# Binding a helix and a strand on UPF0237 protein GT601_13760

How can one binder cover nonpolar side chains while also satisfying the charges and backbone groups beside them? This was the problem posed by a site on UPF0237 protein GT601_13760 from Acidaminobacter sp., where a helix bearing alanines and a tyrosine lay beside a strand that mixed isoleucines with aspartates.

Target sequence: MGAIQLKAVITVLGKDRPGIIAKIATALYEREVNIDDISQTIMQGLFTMVMIVDLGKLNTNIEELQAKMQEVENELGMQIRVKREEVFTAMHQI

Starting nanobody (VHH): QVQLVESGGGLVQAGGSLRLSCAASGRTFNLLAMGWFRQAPGKEREFVAAILWYVDKTYYADSVKGRFTISRDNAKNTVYLQMNSLKPEDTAVYYCAASNRIFVGGFYESDAKYWGQGTQVTVSS

The predicted pose of the binder on its target:
């Protein structure tokens, strides 16, 4: 049985405002989620970001992480999505 | 791309203080961590201190805890290392390093993507 990497992609979209990265990165850090890569762009006031994160040492569960990101989404007025990479990997193996 | 320029090194007597600066330029808002490493003659480069850019966390090597303080100035994209109570064993070339990764619990040399040229610190007895 091969090991499946526990990675996720976090996407963020919305009106640019202070503190977006800090709020998300702090929530991830508190849950022992490593950030493997980040790419973000601001286009005419629109904030866009993709993070690749490692869930291997997550100190809660994926449902709690998704609930926290929804909380952040509501607080910031942003669209935040968490997609586990195992879903993408399973699709590509077909 | 990111460029790192260190300054503030020099010669100081034991017990003295120095403040190192590392100014980052270029595509800096994708940087998630910055820190300092040092290399004494004939020794391997070792971790000194790190600060996470967006998360309020700092890390120190045990050998410098209580004597060194890392800080940052976001407006200047600059990280500082305040070195107090310096000892001869702190003599080394100090390198600034930066990463687009965060690893919980530390800042590892292998994660550093960008490096400065280094600045010499010499502590005389």
């Amino acid at each position: 049985m091969g090991a499946i990497q526990l990675k996720a992609v976090i996407t963020v979209l919305g009106k640019d405002r202070p503190g977006i990265i800090a709020k998300i990165a702090t929530a991830l850090y508190e849950r022992e989620v490593n950030i493997d890569d980040i790419s973000q762009t601001i286009m005419q006031g629109l904030f866009t970001m993709v993070m690749i994160v490692d869930l291997g040492k997550l100190n809660t569960n994926i449902e709690e992480l998704q609930a926290k990101m929804q909380e952040v989404e509501n607080e910031l007025g942003m669209q935040i999505r968490v997609k586990r990479e195992e879903v993408f990997t399973a699709m590509h193996q077909i | 791309q990111v460029q790192l320029v260190e300054s503030g090194g020099g010669l100081v007597q034991a017990g003295g203080s120095l403040r190192l600066s590392c100014a980052a330029s270029g595509r800096t808002f994708n940087l998630l961590a910055m820190g300092w490493f040092r290399q004494a003659p004939g020794k391997e480069r070792e971790f000194v201190a790190a600060i996470l850019w967006y998360v309020d966390k700092t890390y120190y090597a045990d050998s410098v805890k209580g004597r060194f303080t890392i800080s940052r100035d976001n407006a200047k994209n600059t990280v500082y290392l305040q070195m107090n109570s310096l000892k001869p064993e702190d003599t080394a070339v100090y390198y600034c390093a930066a990463s687009n990764r965060i690893f919980v619990g530390g800042f590892y040399e292998s994660d550093a993507k960008y490096w400065g040229q280094g600045t010499q610190v010499t502590v005389s007895s």

All structures and outcomes here were computed with a structural model, and remain plausible but untested predictions. Numbering runs sequentially along each chain and follows no antibody scheme. Each variant was compared with its parent, the best design up to that point.

## The binder loops across the helix and strand

The first variant combined F29G in CDR1 with V55A in CDR2. Binder F29 had rested against target Q40, and V55 against target A25 and Y29. Predicted affinity came out far behind the parent's, and the binder could not be placed reliably. Both mutations removed nonpolar surface, a plausible cause, although their effects were not separated.

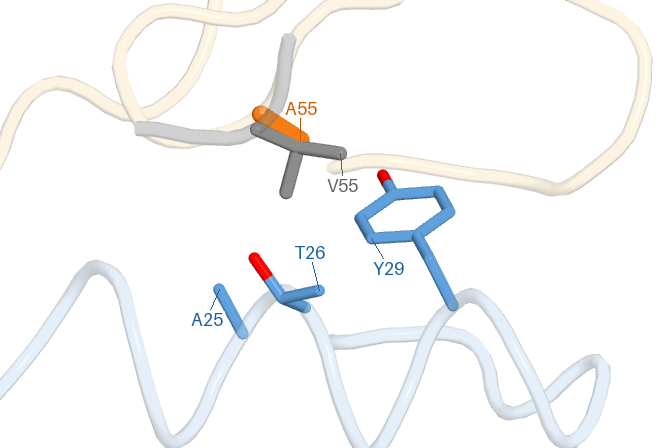
Binder V55A beside target A25, T26 and Y29, with the old side chain gray, the new one orange and the target residues blue. The close-ups each come from a single predicted structure, whose polar contacts are dashed; only those that persist from model to model count as bonds in the text.

V55E and Y59R altered that same valine and a tyrosine that hydrogen-bonded to target Y29. Modelled affinity was severely compromised, with no dependable binding geometry. Two new charges may have been costly to strip of water against a largely nonpolar helix face.

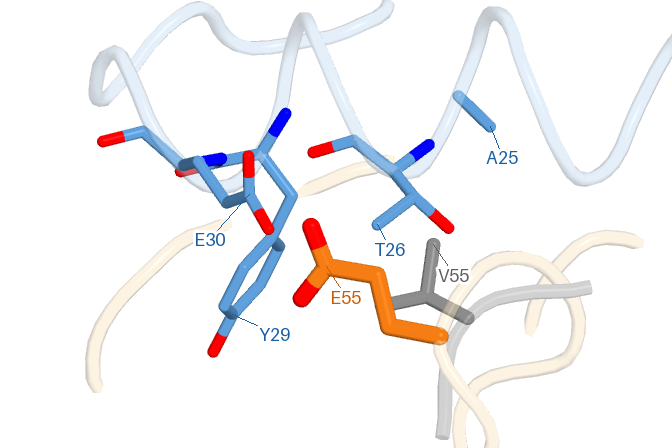
Binder V55E, overlaid on the parent's pose, near target A25, T26, Y29 and E30.

N100R replaced a CDR3 asparagine that hydrogen-bonded to target D37. It seemed to enhance predicted affinity, and the variant became the parent. The arginine formed a salt bridge with D37 and a hydrogen bond to the backbone of target I38, while binder N30 gained one to the backbone of target Q40. Arginine's charge and reach probably let it serve both a carboxylate and the strand backbone.

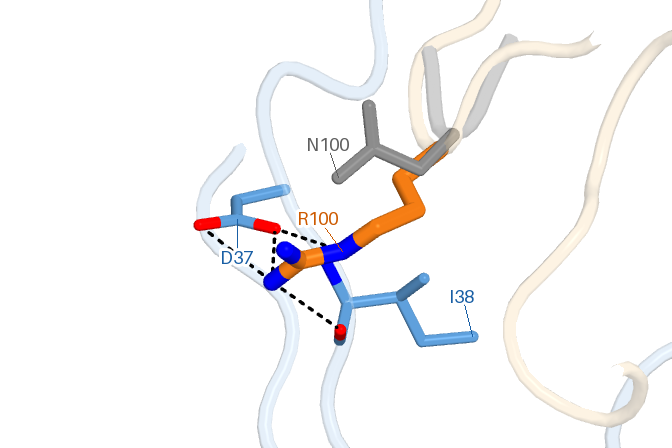
Binder N100R with target D37 and I38.

L32K and G105K changed a leucine lying against target I35 and I38 and a glycine that grazed target Y29. Computed affinity fell far behind the parent's, and no convincing complex emerged. A lysine would be poorly solvated between isoleucines, though losing the glycine could also have strained CDR3.

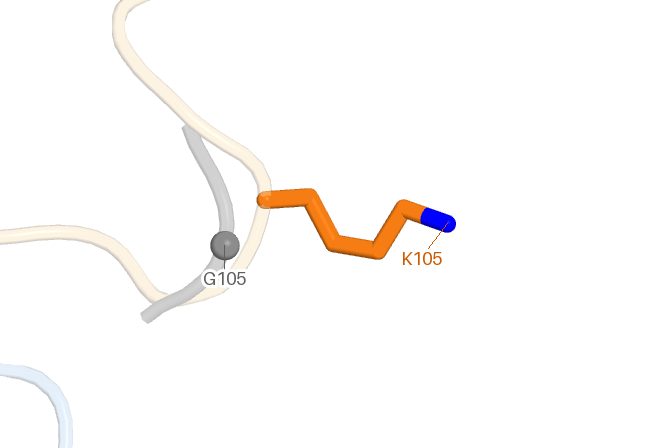
Binder G105K, overlaid on the parent's pose, with no target residue near enough to draw.

R101Y replaced an arginine that, in the parent, lay against target D36 and formed a salt bridge with it. Expected affinity was badly compromised, and the binder's placement became uncertain. Tyrosine cannot supply a positive partner for the aspartate, which suggested that the charge mattered.

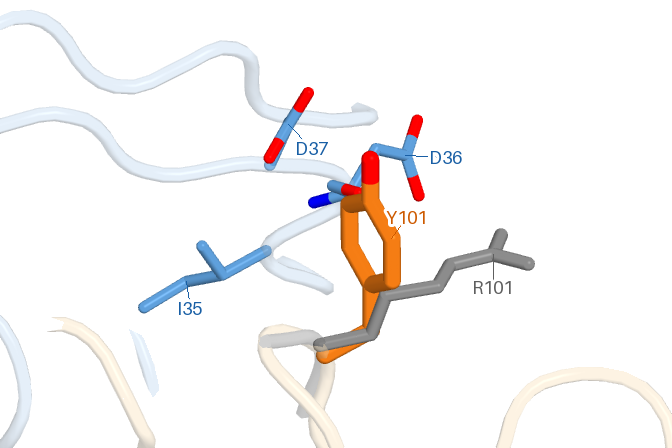
Binder R101Y, overlaid on the parent's pose, near target I35, D36 and D37.

## The ends of the strand

F29Y and F103Y added hydroxyls to binder rings that touched target Q40 and N34, respectively. The pair appeared to enhance modelled affinity and was carried forward. Each tyrosine kept the same partner, so the contacts did not explain the gain.

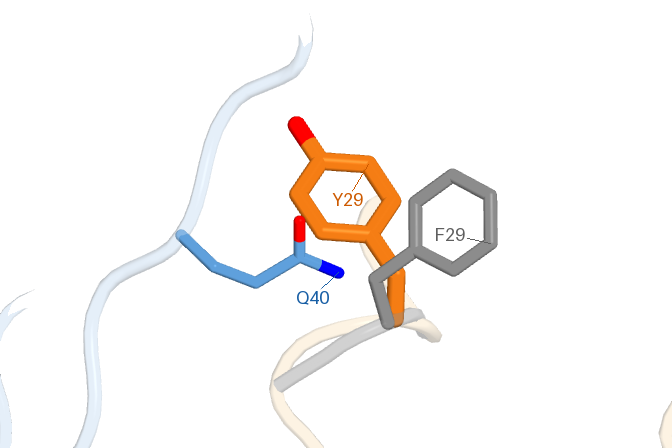
Binder F29Y with target Q40.

Binder mutations Y29A and Y103V then removed those rings from beside target Q40 and N34. Predicted affinity came out ahead, making this variant the new parent. The backbone of binder A29 hydrogen-bonded to Q40, and V103 still touched N34. Neither position seemed to need an aromatic ring, although the gain could not be assigned to either mutation alone.

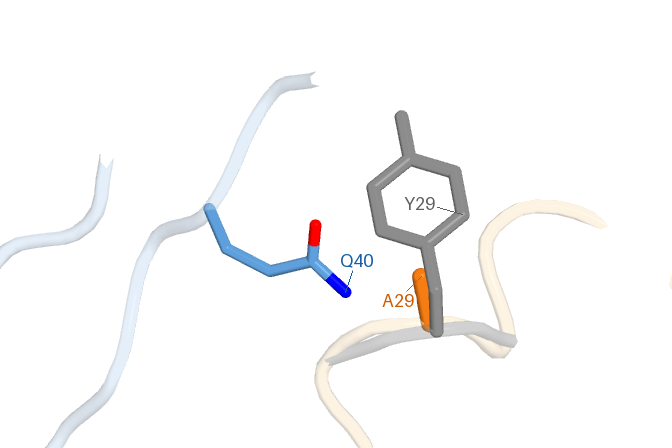
Binder Y29A with target Q40.

## The nonpolar center and its rim

L32Y and I102T changed the leucine against target I35 and I38 and the isoleucine against target Y29 and I35. Binder I102 also shared a backbone-to-backbone hydrogen bond with I35. Computed affinity was heavily compromised, leaving no trustworthy pose. The two hydroxyl-bearing replacements may have suited this greasy patch poorly.

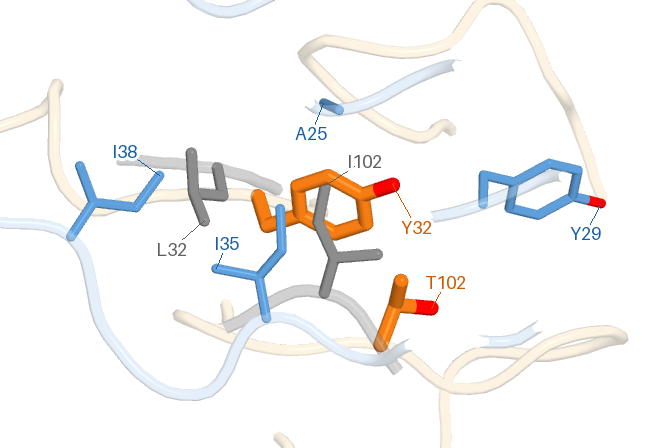
Binder I102T and L32Y with target A25, Y29, I35 and I38.

N30Y came with K57D. Binder N30 had touched target I38 and hydrogen-bonded to the Q40 backbone, while K57 lay along target Y29. The pair seemed to diminish predicted affinity sharply, and the model settled on no clear arrangement. A lost hydrogen bond, added bulk or the reversed charge could each have contributed.

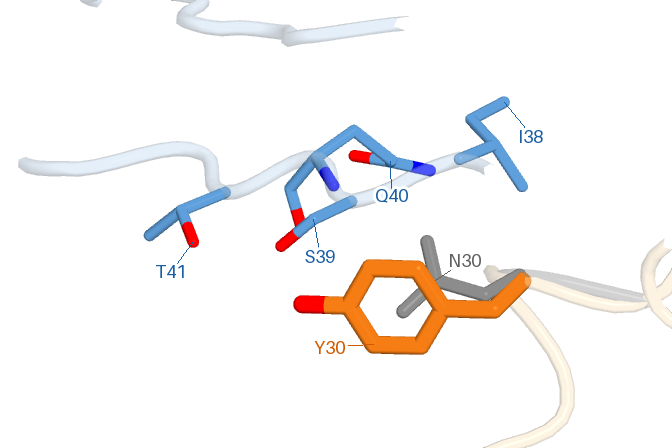
Binder N30Y, overlaid on the parent's pose, near target I38, S39, Q40 and T41.

R100N and G105P replaced the arginine holding target D37 and the I38 backbone, and the glycine at the edge of target Y29. Modelled affinity came out far behind the parent's. Binder N100 made only a hydrogen bond to D37, and P105 still just brushed Y29. Losing the salt bridge probably hurt, in keeping with the earlier N100R result, but proline may also have constrained the loop.

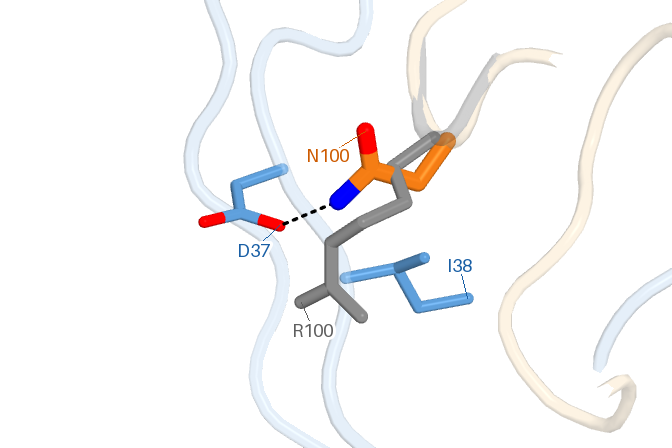
Binder R100N with target D37 and I38.

N30T and V104W altered the asparagine beside target I38 and Q40, and a valine that touched target Y29 and E32 and hydrogen-bonded through its backbone to target N34. Expected affinity was compromised. W104 kept the valine's contacts and added a hydrogen bond to the Y29 backbone, but T30 lost the bond to Q40, and binder V103 lost contact with N34. Those losses may have outweighed the new bond.

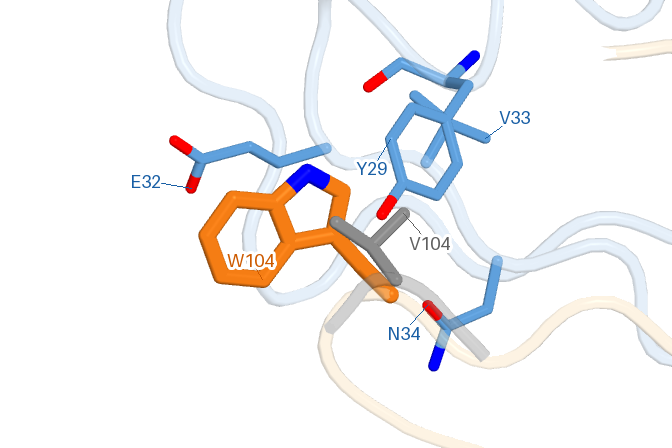
Binder V104W with target Y29, E32, V33 and N34.

K57E reversed the charge of the lysine lying along target Y29. On its own, it appeared to diminish computed affinity greatly, and no reliable complex was found. Together with the variant containing K57D, this suggested that a carboxylate fitted poorly here, perhaps because the target surface was already acidic.

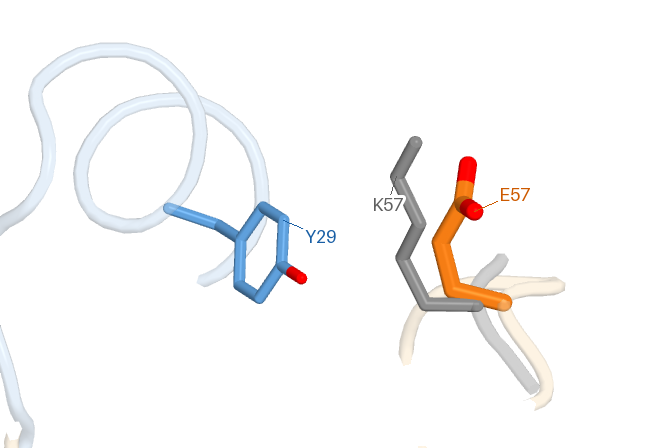
Binder K57E, overlaid on the parent's pose, near target Y29.

L32Y, this time alone, replaced the leucine spanning target I35 and I38. Predicted affinity came out behind the parent's. The tyrosine touched only I38, and binder N30 and R100 both lost their contacts with that residue. The larger ring probably disturbed its neighbors' fit along the strand.

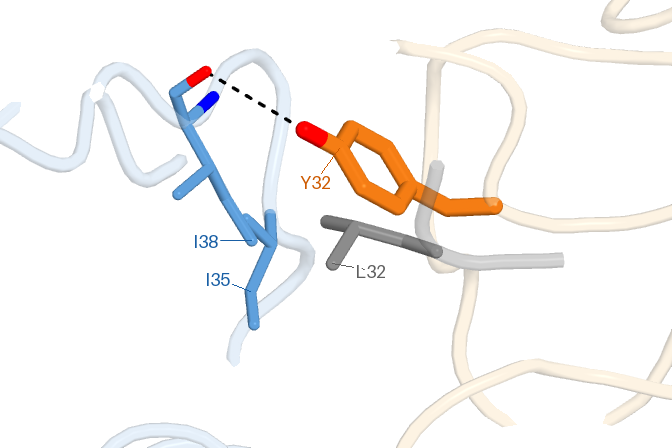
Binder L32Y with target I35 and I38.

## The helix face and the adjoining strand

A29S and Y54W changed the alanine whose backbone bonded to target Q40 and the tyrosine covering target I21 and A22. Modelled affinity was essentially unaltered, and the parent was retained. W54 covered the same helix residues, S29 scarcely reached Q40, and binder R100 lost its hydrogen bond to the target I38 backbone. Position 54 seemed to accept another aromatic ring, although opposing effects could have cancelled.

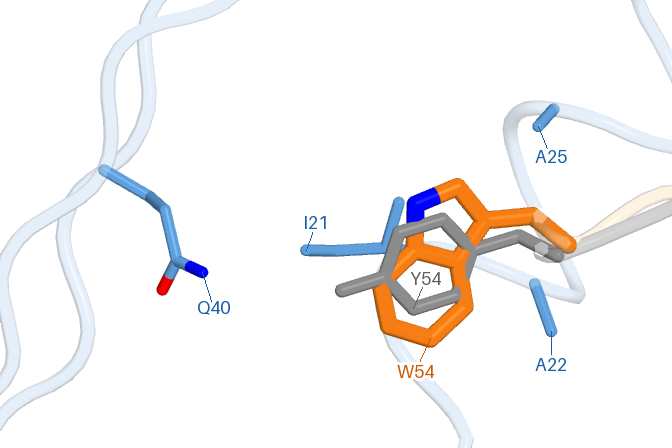
Binder Y54W with target I21, A22, A25 and Q40.

R101K and I102W replaced the salt-bridge partner of target D36 and the isoleucine against target Y29 and I35. They seemed to diminish predicted affinity greatly. K101 touched D36 without forming a salt bridge. W102 kept the isoleucine's contacts and reached target A25, while binder V55 reached target T26. The extra contact evidently did not compensate for the lost bridge or for possible crowding.

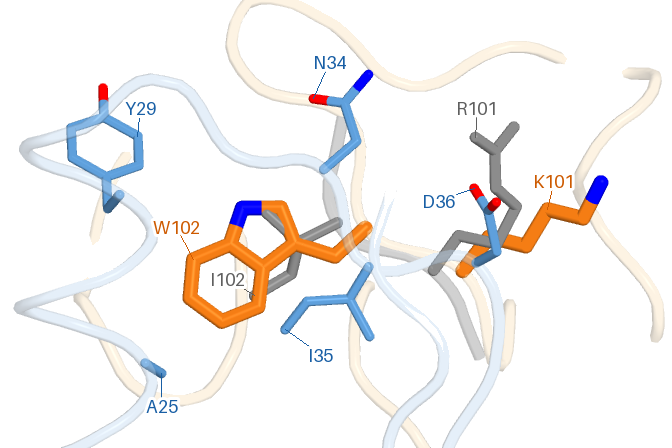
Binder I102W and R101K with target A25, Y29, N34, I35 and D36.

I102F and G105V enlarged that same isoleucine and the glycine skirting target Y29. Computed affinity came out behind the parent's. Like tryptophan, F102 added target A25 to its contacts, and binder V55 again reached target T26. However, V105 found no steady partner, and binder Y59 lost its hydrogen bond to Y29. Added bulk may have shifted the packing around the target tyrosine.

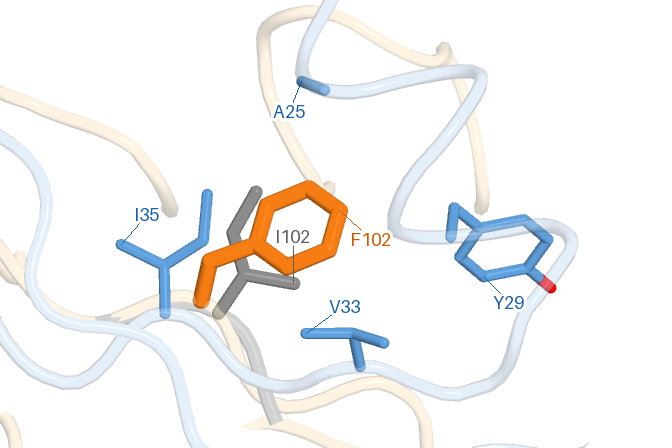
Binder I102F with target A25, Y29, V33 and I35.

L52S shortened a CDR2 leucine that pressed against target Y29. Expected affinity was severely compromised. The serine made no lasting contact with the target, so the leucine's nonpolar cover of the ring was probably an important part of the interface.

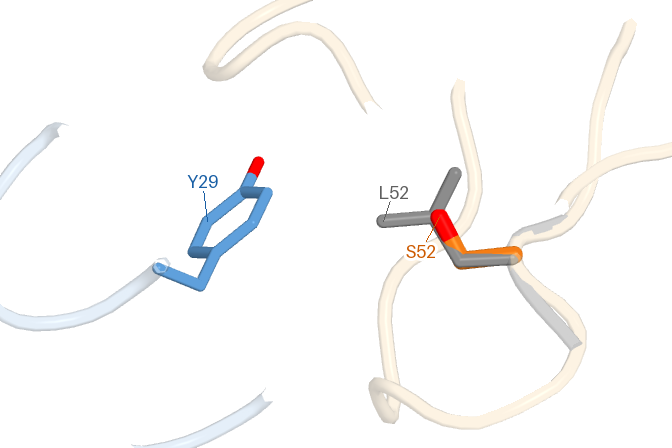
Binder L52S with target Y29.

R101L put a hydrocarbon side chain in place of the arginine paired with target D36. It appeared to diminish modelled affinity steeply. Leucine still touched D36 but could not form a salt bridge. As the tyrosine and lysine variants had also suggested, simply filling this space seemed insufficient.

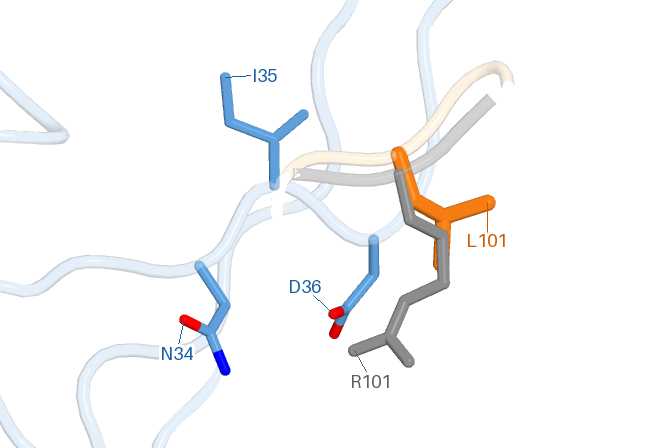
Binder R101L with target N34, I35 and D36.

L32H and I102V changed the leucine on target I35 and I38 and the isoleucine on target Y29 and I35. Predicted affinity came out far behind the parent's. V102 preserved the isoleucine's contacts, but H32 touched only I38, and binder Y54 lost target A22. Thinner nonpolar cover of I35 was a plausible cause, to which either mutation could have contributed.

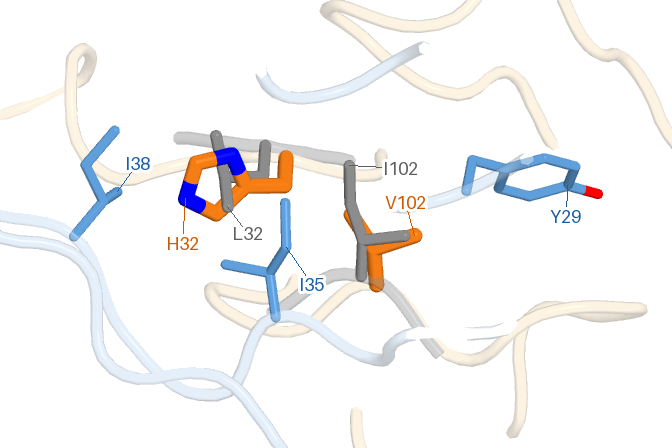
Binder I102V and L32H with target Y29, I35 and I38.

## The whole interface

The best design carried F29A, N100R and F103V relative to the start. Its predicted affinity was far better than the starting nanobody's, and its interface was modelled with confidence.

Final sequence: QVQLVESGGGLVQAGGSLRLSCAASGRTANLLAMGWFRQAPGKEREFVAAILWYVDKTYYADSVKGRFTISRDNAKNTVYLQMNSLKPEDTAVYYCAASRRIVVGGFYESDAKYWGQGTQVTVSS

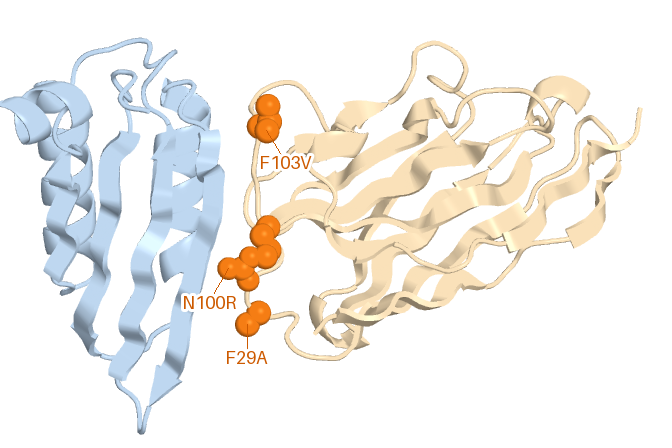
The final complex, with the target pale blue, the binder pale orange and the side chains that differ from the start as orange spheres.

The predictions favored a binder that met the acidic strand with two arginines, R100 for target D37 and R101 for target D36. Beside them, they favored branched aliphatic side chains: L32 on target I35 and I38, and L52, V55, I102 and V104 around target Y29, which binder K57 and Y59 also contacted. Hydrogen bonds involving backbone groups tied binder A29, N30, I102 and V104 to the strand. Small side chains sufficed at binder positions 29 and 103, and either tyrosine or tryptophan at 54 appeared to cover target I21 and A22.

The predictions disfavored giving up R101, an acidic residue at binder position 57, a small polar one at 52 and a bulky ring at 32. Every replacement of binder V55, I102 or G105 also fared worse, though always alongside another mutation. Overall, they favored keeping both salt bridges and the close nonpolar fit over enlarging CDR3's nonpolar side chains to reach more of the target.